Reshaping a minibinder against a DUF2190 family protein

The surface this binder covered on its target, a bacterial DUF2190 family protein, was a patchwork of strands and loops, with glycines and aliphatic side chains lying among polar and charged ones. The binder, an 87-residue helical miniprotein, met it mainly through helices 3 and 4. All structures and outcomes here were predictions, with no affinity measurements behind them.

Target sequence: MPIHLLDKTYKIVSPNGVGAGRVVVQGPLPGECTLPAAENAPGLLGITMHSQLSEGRAVTVRKAGIAEVVAAGAIPAGAPVIAAGSSGKVKQATASPGTKLNCLGFAETTAVTDGDIIEVFISIHEHTA

Starting binder: SKKLLKEAEKIFKSMSPKELKELIELFEKNPKYKSFRLAIQRLRAILELVEEEGGKPSENTIKNFKRLMTDHPKFLRAFLELYKENR

This is the structural model for those sequences.
Amino acid sequence: MPIHLLDKTYKIVSPNGVGAGRVVVQGPLPGECTLPAAENAPGLLGITMHSQLSEGRAVTVRKAGIAEVVAAGAIPAGAPVIAAGSSGKVKQATASPGTKLNCLGFAETTAVTDGDIIEVFISIHEHTA
Amino acid sequence: SKKLLKEAEKIFKSMSPKELKELIELFEKNPKYKSFRLAIQRLRAILELVEEEGGKPSENTIKNFKRLMTDHPKFLRAFLELYKENR
């Protein structure tokens, strides 16, 4: 029974690179990635598998599978998650009814507080609250 | 806090690569710090930059350190605590 992980190398174009376990989004050019511009950022690519702190260098991004990511606050297991902001942390996908949420996937584990490491099943999708 | 970040920055600038490596190893060995594994990994990436830069961190590497500690305020406190316990 095959278990398929999909990782892809991107060029990180954020000025100070990116830490491991962070959400990245499409950069200006194909093959580039950058940190989210805001909470609920569109253009999600996946989660970084290692730190790359030199801008313009390669970083491996998990696009499908389960990856560790830093939470920006409390997240119940099973909850959909979005980018929390420019840190590349995740937060629970919540908003006013009718708001389109750019979800990275679903929490496999619980975050209690900002800075906790959780596992996310990566399933990039839109969800209307 | 801003005060703690300034303190950590001063300590980081004063540390040799060997001292930083030893502190990282203390974090890695102790199960108490398992919740900080991604922050510790980022600090190890910072150590690699310091080593490439000849043992004295560049301004960009100092910015990376400050961003790490800003992103992980509980780790900042743990860094300061562990450093003081081992001096």

Each mutant was compared with the parent, meaning the best design up to that point.

The first change was R42→T in helix 3, where the arginine lay against target G19 and close to target R22. The mutant outperformed the start in silico and became the parent. Threonine hydrogen-bonded to target S51 and touched target L53, while binder L38, R67 and D71 gained contacts. Removing the repulsion between two arginines probably contributed.

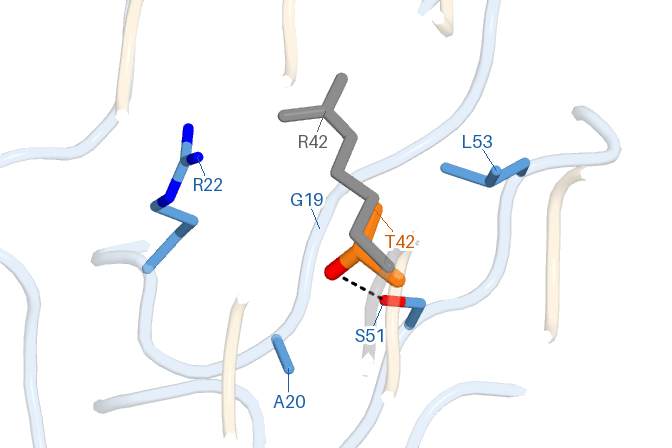
R42→T near target G19, R22, S51 and L53, with the old side chain gray, the new one orange and target residues blue. These views use one predicted model apiece and draw its polar contacts as dashes; some don't hold up in repeat predictions, and the text doesn't count them.

R37→Y, also in helix 3, replaced an arginine that formed a salt bridge with target E68 and leaned on target I117, both strand residues. This was expected to hurt badly. No reliable pose emerged, so lost charge pairing and ring bulk were only possible explanations.

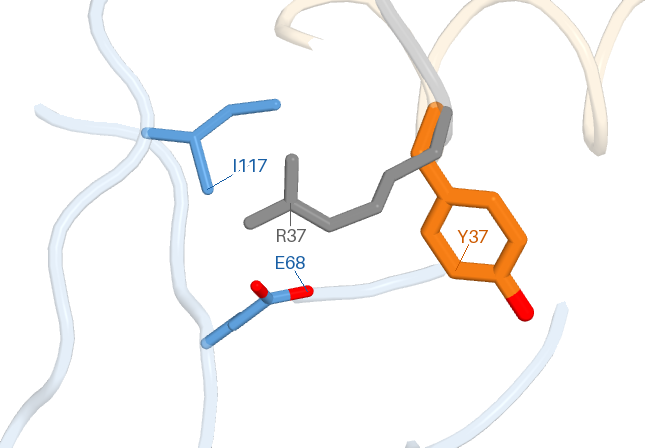
R37→Y beside target E68 and I117.

R37→V exchanged the same bridging arginine for a short, branched hydrophobe. The mutant underperformed in silico. Valine only grazed target E68 and I117, and new contacts from binder L38 to target G21 and V69 apparently did not compensate.

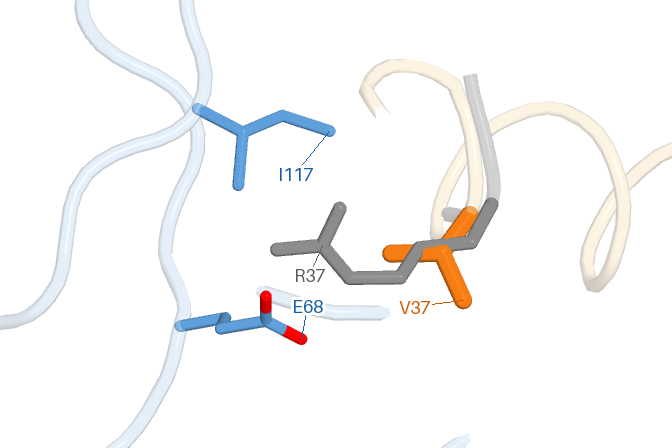
R37→V with target E68 and I117.

R37→N put a neutral amide in place of that partner for target E68. In silico it underperformed by a wide margin. The binder adopted a different pose, with no lasting contact from the asparagine, suggesting that this parent relied on the arginine to hold its position.

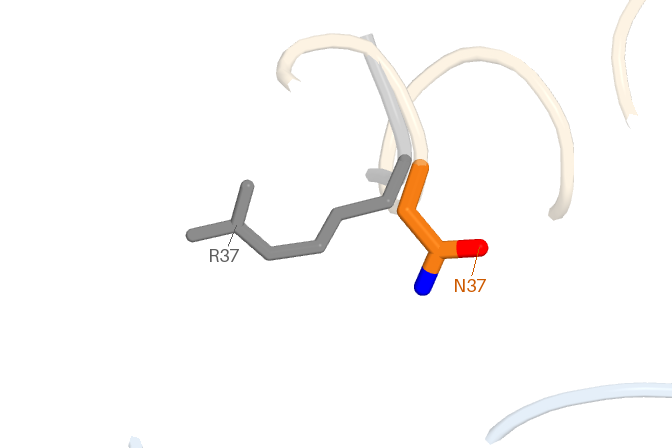
R37→N, with the old binder laid onto the new pose.

I46→R altered a helix 3 residue that just brushed target L53. The change was expected to hurt severely. The binder could not be placed with confidence, and so slight an original contact did not explain the loss.

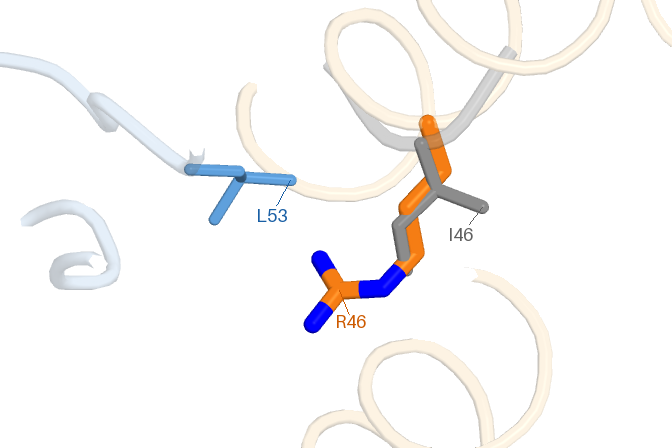
I46→R next to target L53.

A45→L enlarged a helix 3 alanine resting on target L53. This mutant underperformed in silico. The pose changed, and the leucine lay against target A20, E68 and I117 instead, perhaps because the original arrangement had room only for a small side chain.

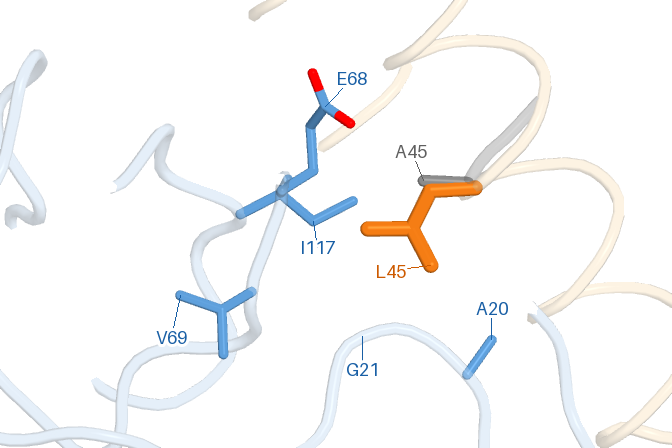
A45→L with target A20, E68 and I117, the old binder superposed on the new pose.

L38→F introduced an aromatic ring where the helix 3 leucine nestled against target A20, E68 and I117. It underperformed heavily in silico. No dependable complex was predicted; the rigid ring may have been too large for the site.

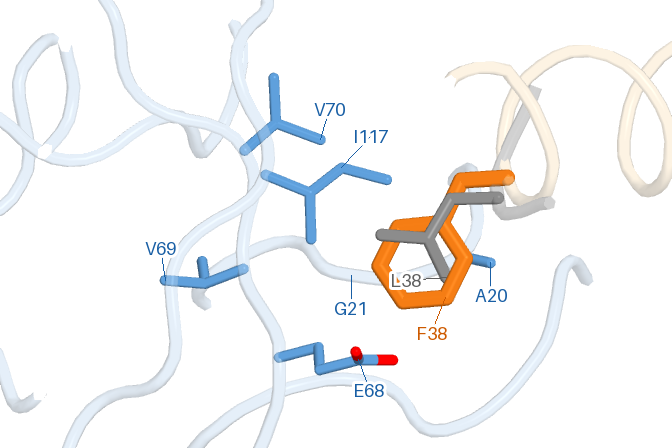
L38→F among target A20, G21, E68, V69, V70 and I117.

I46→N made the residue skimming target L53 polar. Performance in silico was essentially unchanged, and the parent stayed. Asparagine skimmed the same leucine, so hydrophobicity seemed dispensable here, even though the long, charged arginine had not been tolerated.

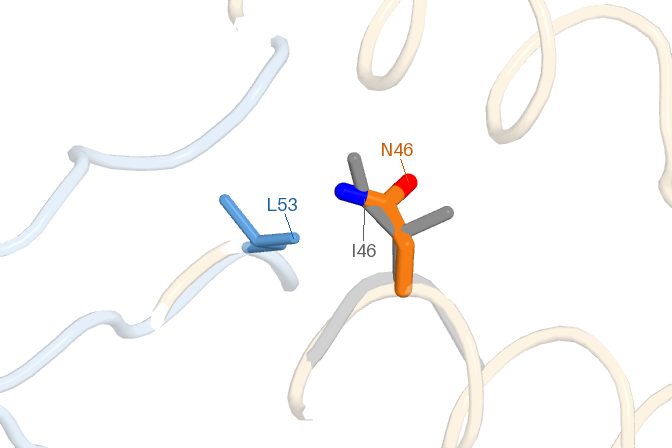
I46→N next to target L53.

Further along helix 3, L49→V shortened another side chain lying on target L53. The change was expected to hurt. Valine made no consistent target contact, and binder N64 also came away from target L53, although binder L38 gained target G21. Leucine's reach was probably needed to cover this loop.

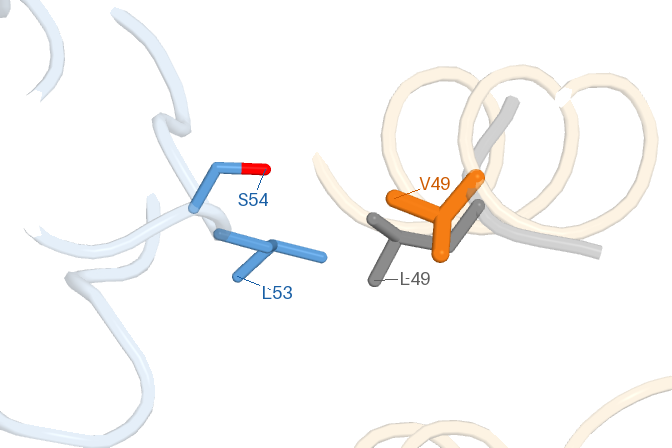
L49→V near target L53 and S54.

Q41→N removed a methylene from a helix 3 glutamine that hydrogen-bonded to both the backbone and side chain of target S51. The mutant ran about level in silico and was not kept. Asparagine preserved both bonds and touched target A20, while binder L38 and T42 added contacts, none of which brought a clear predicted benefit.

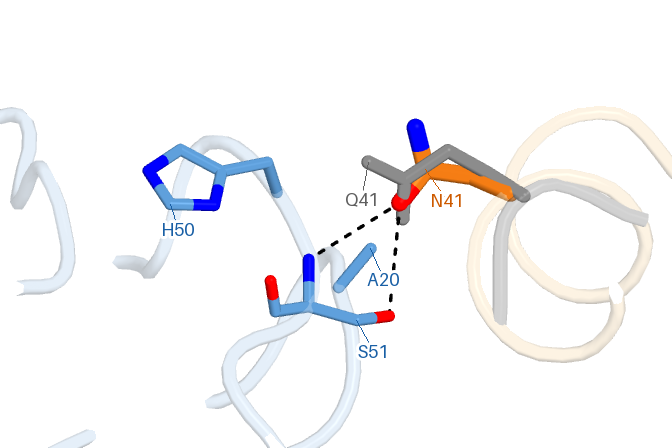
Q41→N with target A20, H50 and S51.

T42→E placed an acid where threonine had engaged target S51 and L53. It outperformed the parent in silico and was carried forward. Glutamate formed a salt bridge with target R22, though binder L38 lost touch with target A20. The progression from positive to neutral to negative at this position pointed to charge complementarity as the reason.

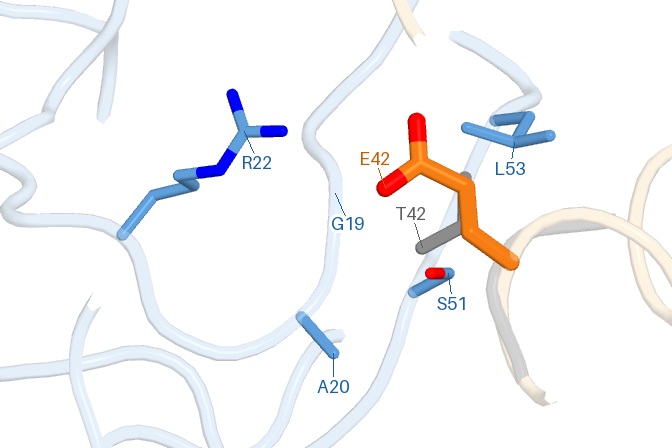
T42→E near target R22, S51 and L53.

In helix 4, N64→H replaced an asparagine that sat against target L53. This was expected to hurt. Histidine kept that contact, hydrogen-bonded to the same residue's backbone and reached target N16, so the contacts offered no explanation.

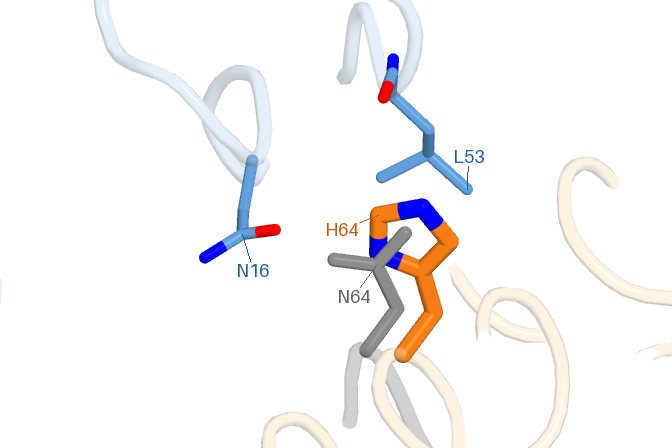
N64→H with target N16 and L53.

Q41→D changed a glutamine that, in the current parent, only grazed target A20, M49 and H50. The mutant outperformed strongly in silico and became the parent. Aspartate sat against target A20 and hydrogen-bonded to the backbone and side chain of target S51, while binder L38 settled onto target A20, G21 and V69. A short hydrogen-bond acceptor plausibly let the helix seat more closely. Asparagine had made similar contacts without benefit, so the charge may have mattered, but it had been tried in a different parent whose glutamine already held the serine.

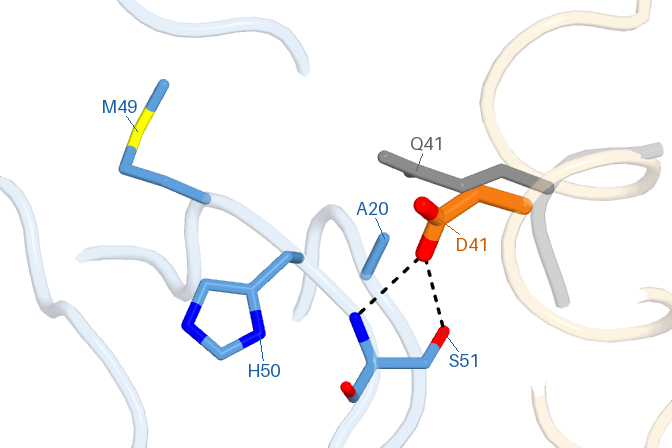
Q41→D with target A20, M49, H50 and S51.

R37→N was then tried in this background, again removing the salt bridge to target E68. It was expected to make little difference, and the parent kept its arginine. This time asparagine hydrogen-bonded to target E68. Binder D41 and E42 may have anchored the helix enough to make the bridge dispensable, though their shares in that tolerance were not separated.

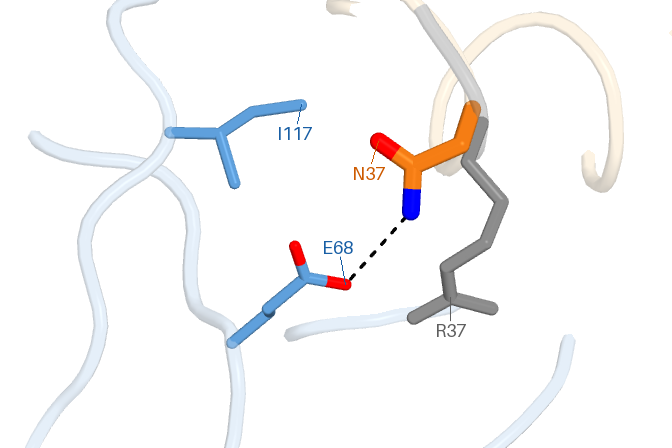
R37→N beside target E68 and I117.

L38→Y replaced a leucine now surrounded by target A20, G21, E68, V69 and I117. In silico, the mutant greatly underperformed. Tyrosine kept most of those neighbours and hydrogen-bonded to the backbone of target E68, but no longer met target V69. Binder D41 also lost target A20, and binder E42 lost target G19. As with phenylalanine, bulk was the likely problem, here apparently unseating nearby residues.

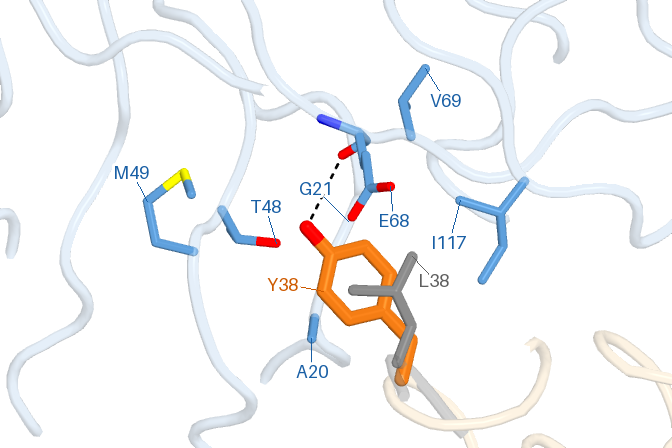
L38→Y among target A20, G21, E68, V69 and I117.

L38→K put a flexible, charged chain into the leucine's same largely nonpolar niche. The change was expected to hurt. Lysine formed a salt bridge with target E68 and touched target V70 instead of V69, and binder R37 regained target I117. The ion pair presumably did not repay the cost of partly burying a charge and losing leucine's branched shape.

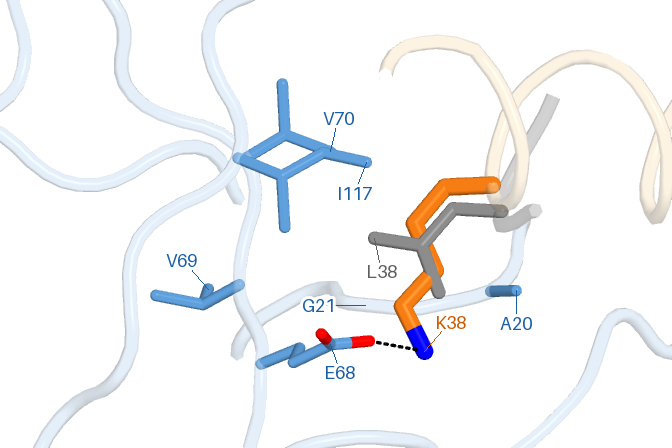
L38→K among target A20, G21, E68, V69, V70 and I117.

D41→F substituted a ring for the aspartate that held target S51 and touched target A20. It underperformed sharply in silico. Phenylalanine scarcely reached the serine, binder L38 lost target G21 and V69, and binder E42 lost target G19. A large side chain unable to make those hydrogen bonds probably disturbed the seating of the helix.

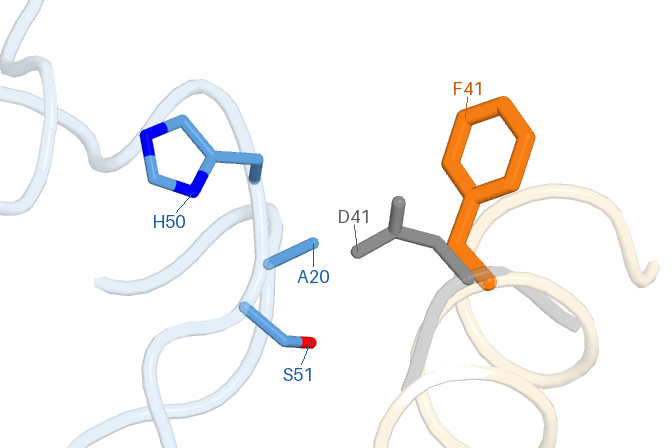
D41→F with target A20, H50 and S51.

The best design overall carried Q41→D and R42→E, the latter reached by way of threonine. It far outperformed the start in silico, with a confidently predicted interface.

Final binder: SKKLLKEAEKIFKSMSPKELKELIELFEKNPKYKSFRLAIDELRAILELVEEEGGKPSENTIKNFKRLMTDHPKFLRAFLELYKENR

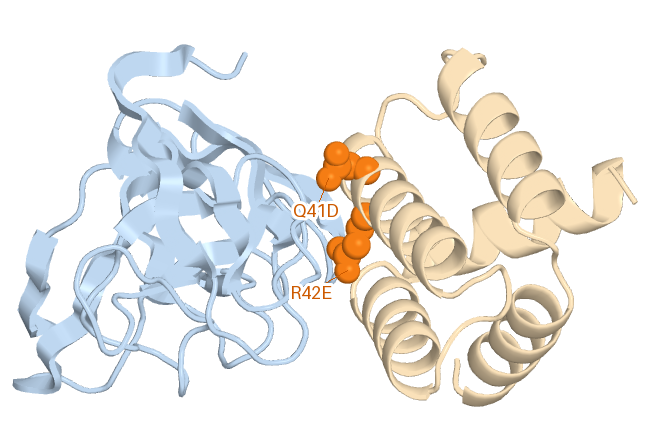
The final complex, with the target pale blue, the binder pale orange and the side chains that differ from the start as orange spheres.

The predictions favored an interface built around binder helix 3: leucine at 38 for the niche between target A20, V69 and I117, a short acid at 41 for target S51, and glutamate at 42 opposite target R22. Around target L53 they preferred a small alanine at binder position 45 and a full-length leucine at 49. Arginine at binder position 37 paired with target E68, and asparagine matched it only once both acids were present.

Around that core, the final model placed binder N60, N64 and R67 on target N16, binder D71 against target R22 and K89, and binder H72 on target V70. Binder E52 and K74 paired with target R57 and D116, respectively. Of these supporting positions only 64 was varied, and asparagine was preferred to histidine. In the binder's core contacts, the predictions argued against aromatic rings at 37, 38 or 41, positive charge at 38, 42 or 46, more bulk at 45, and a shorter side chain at 49.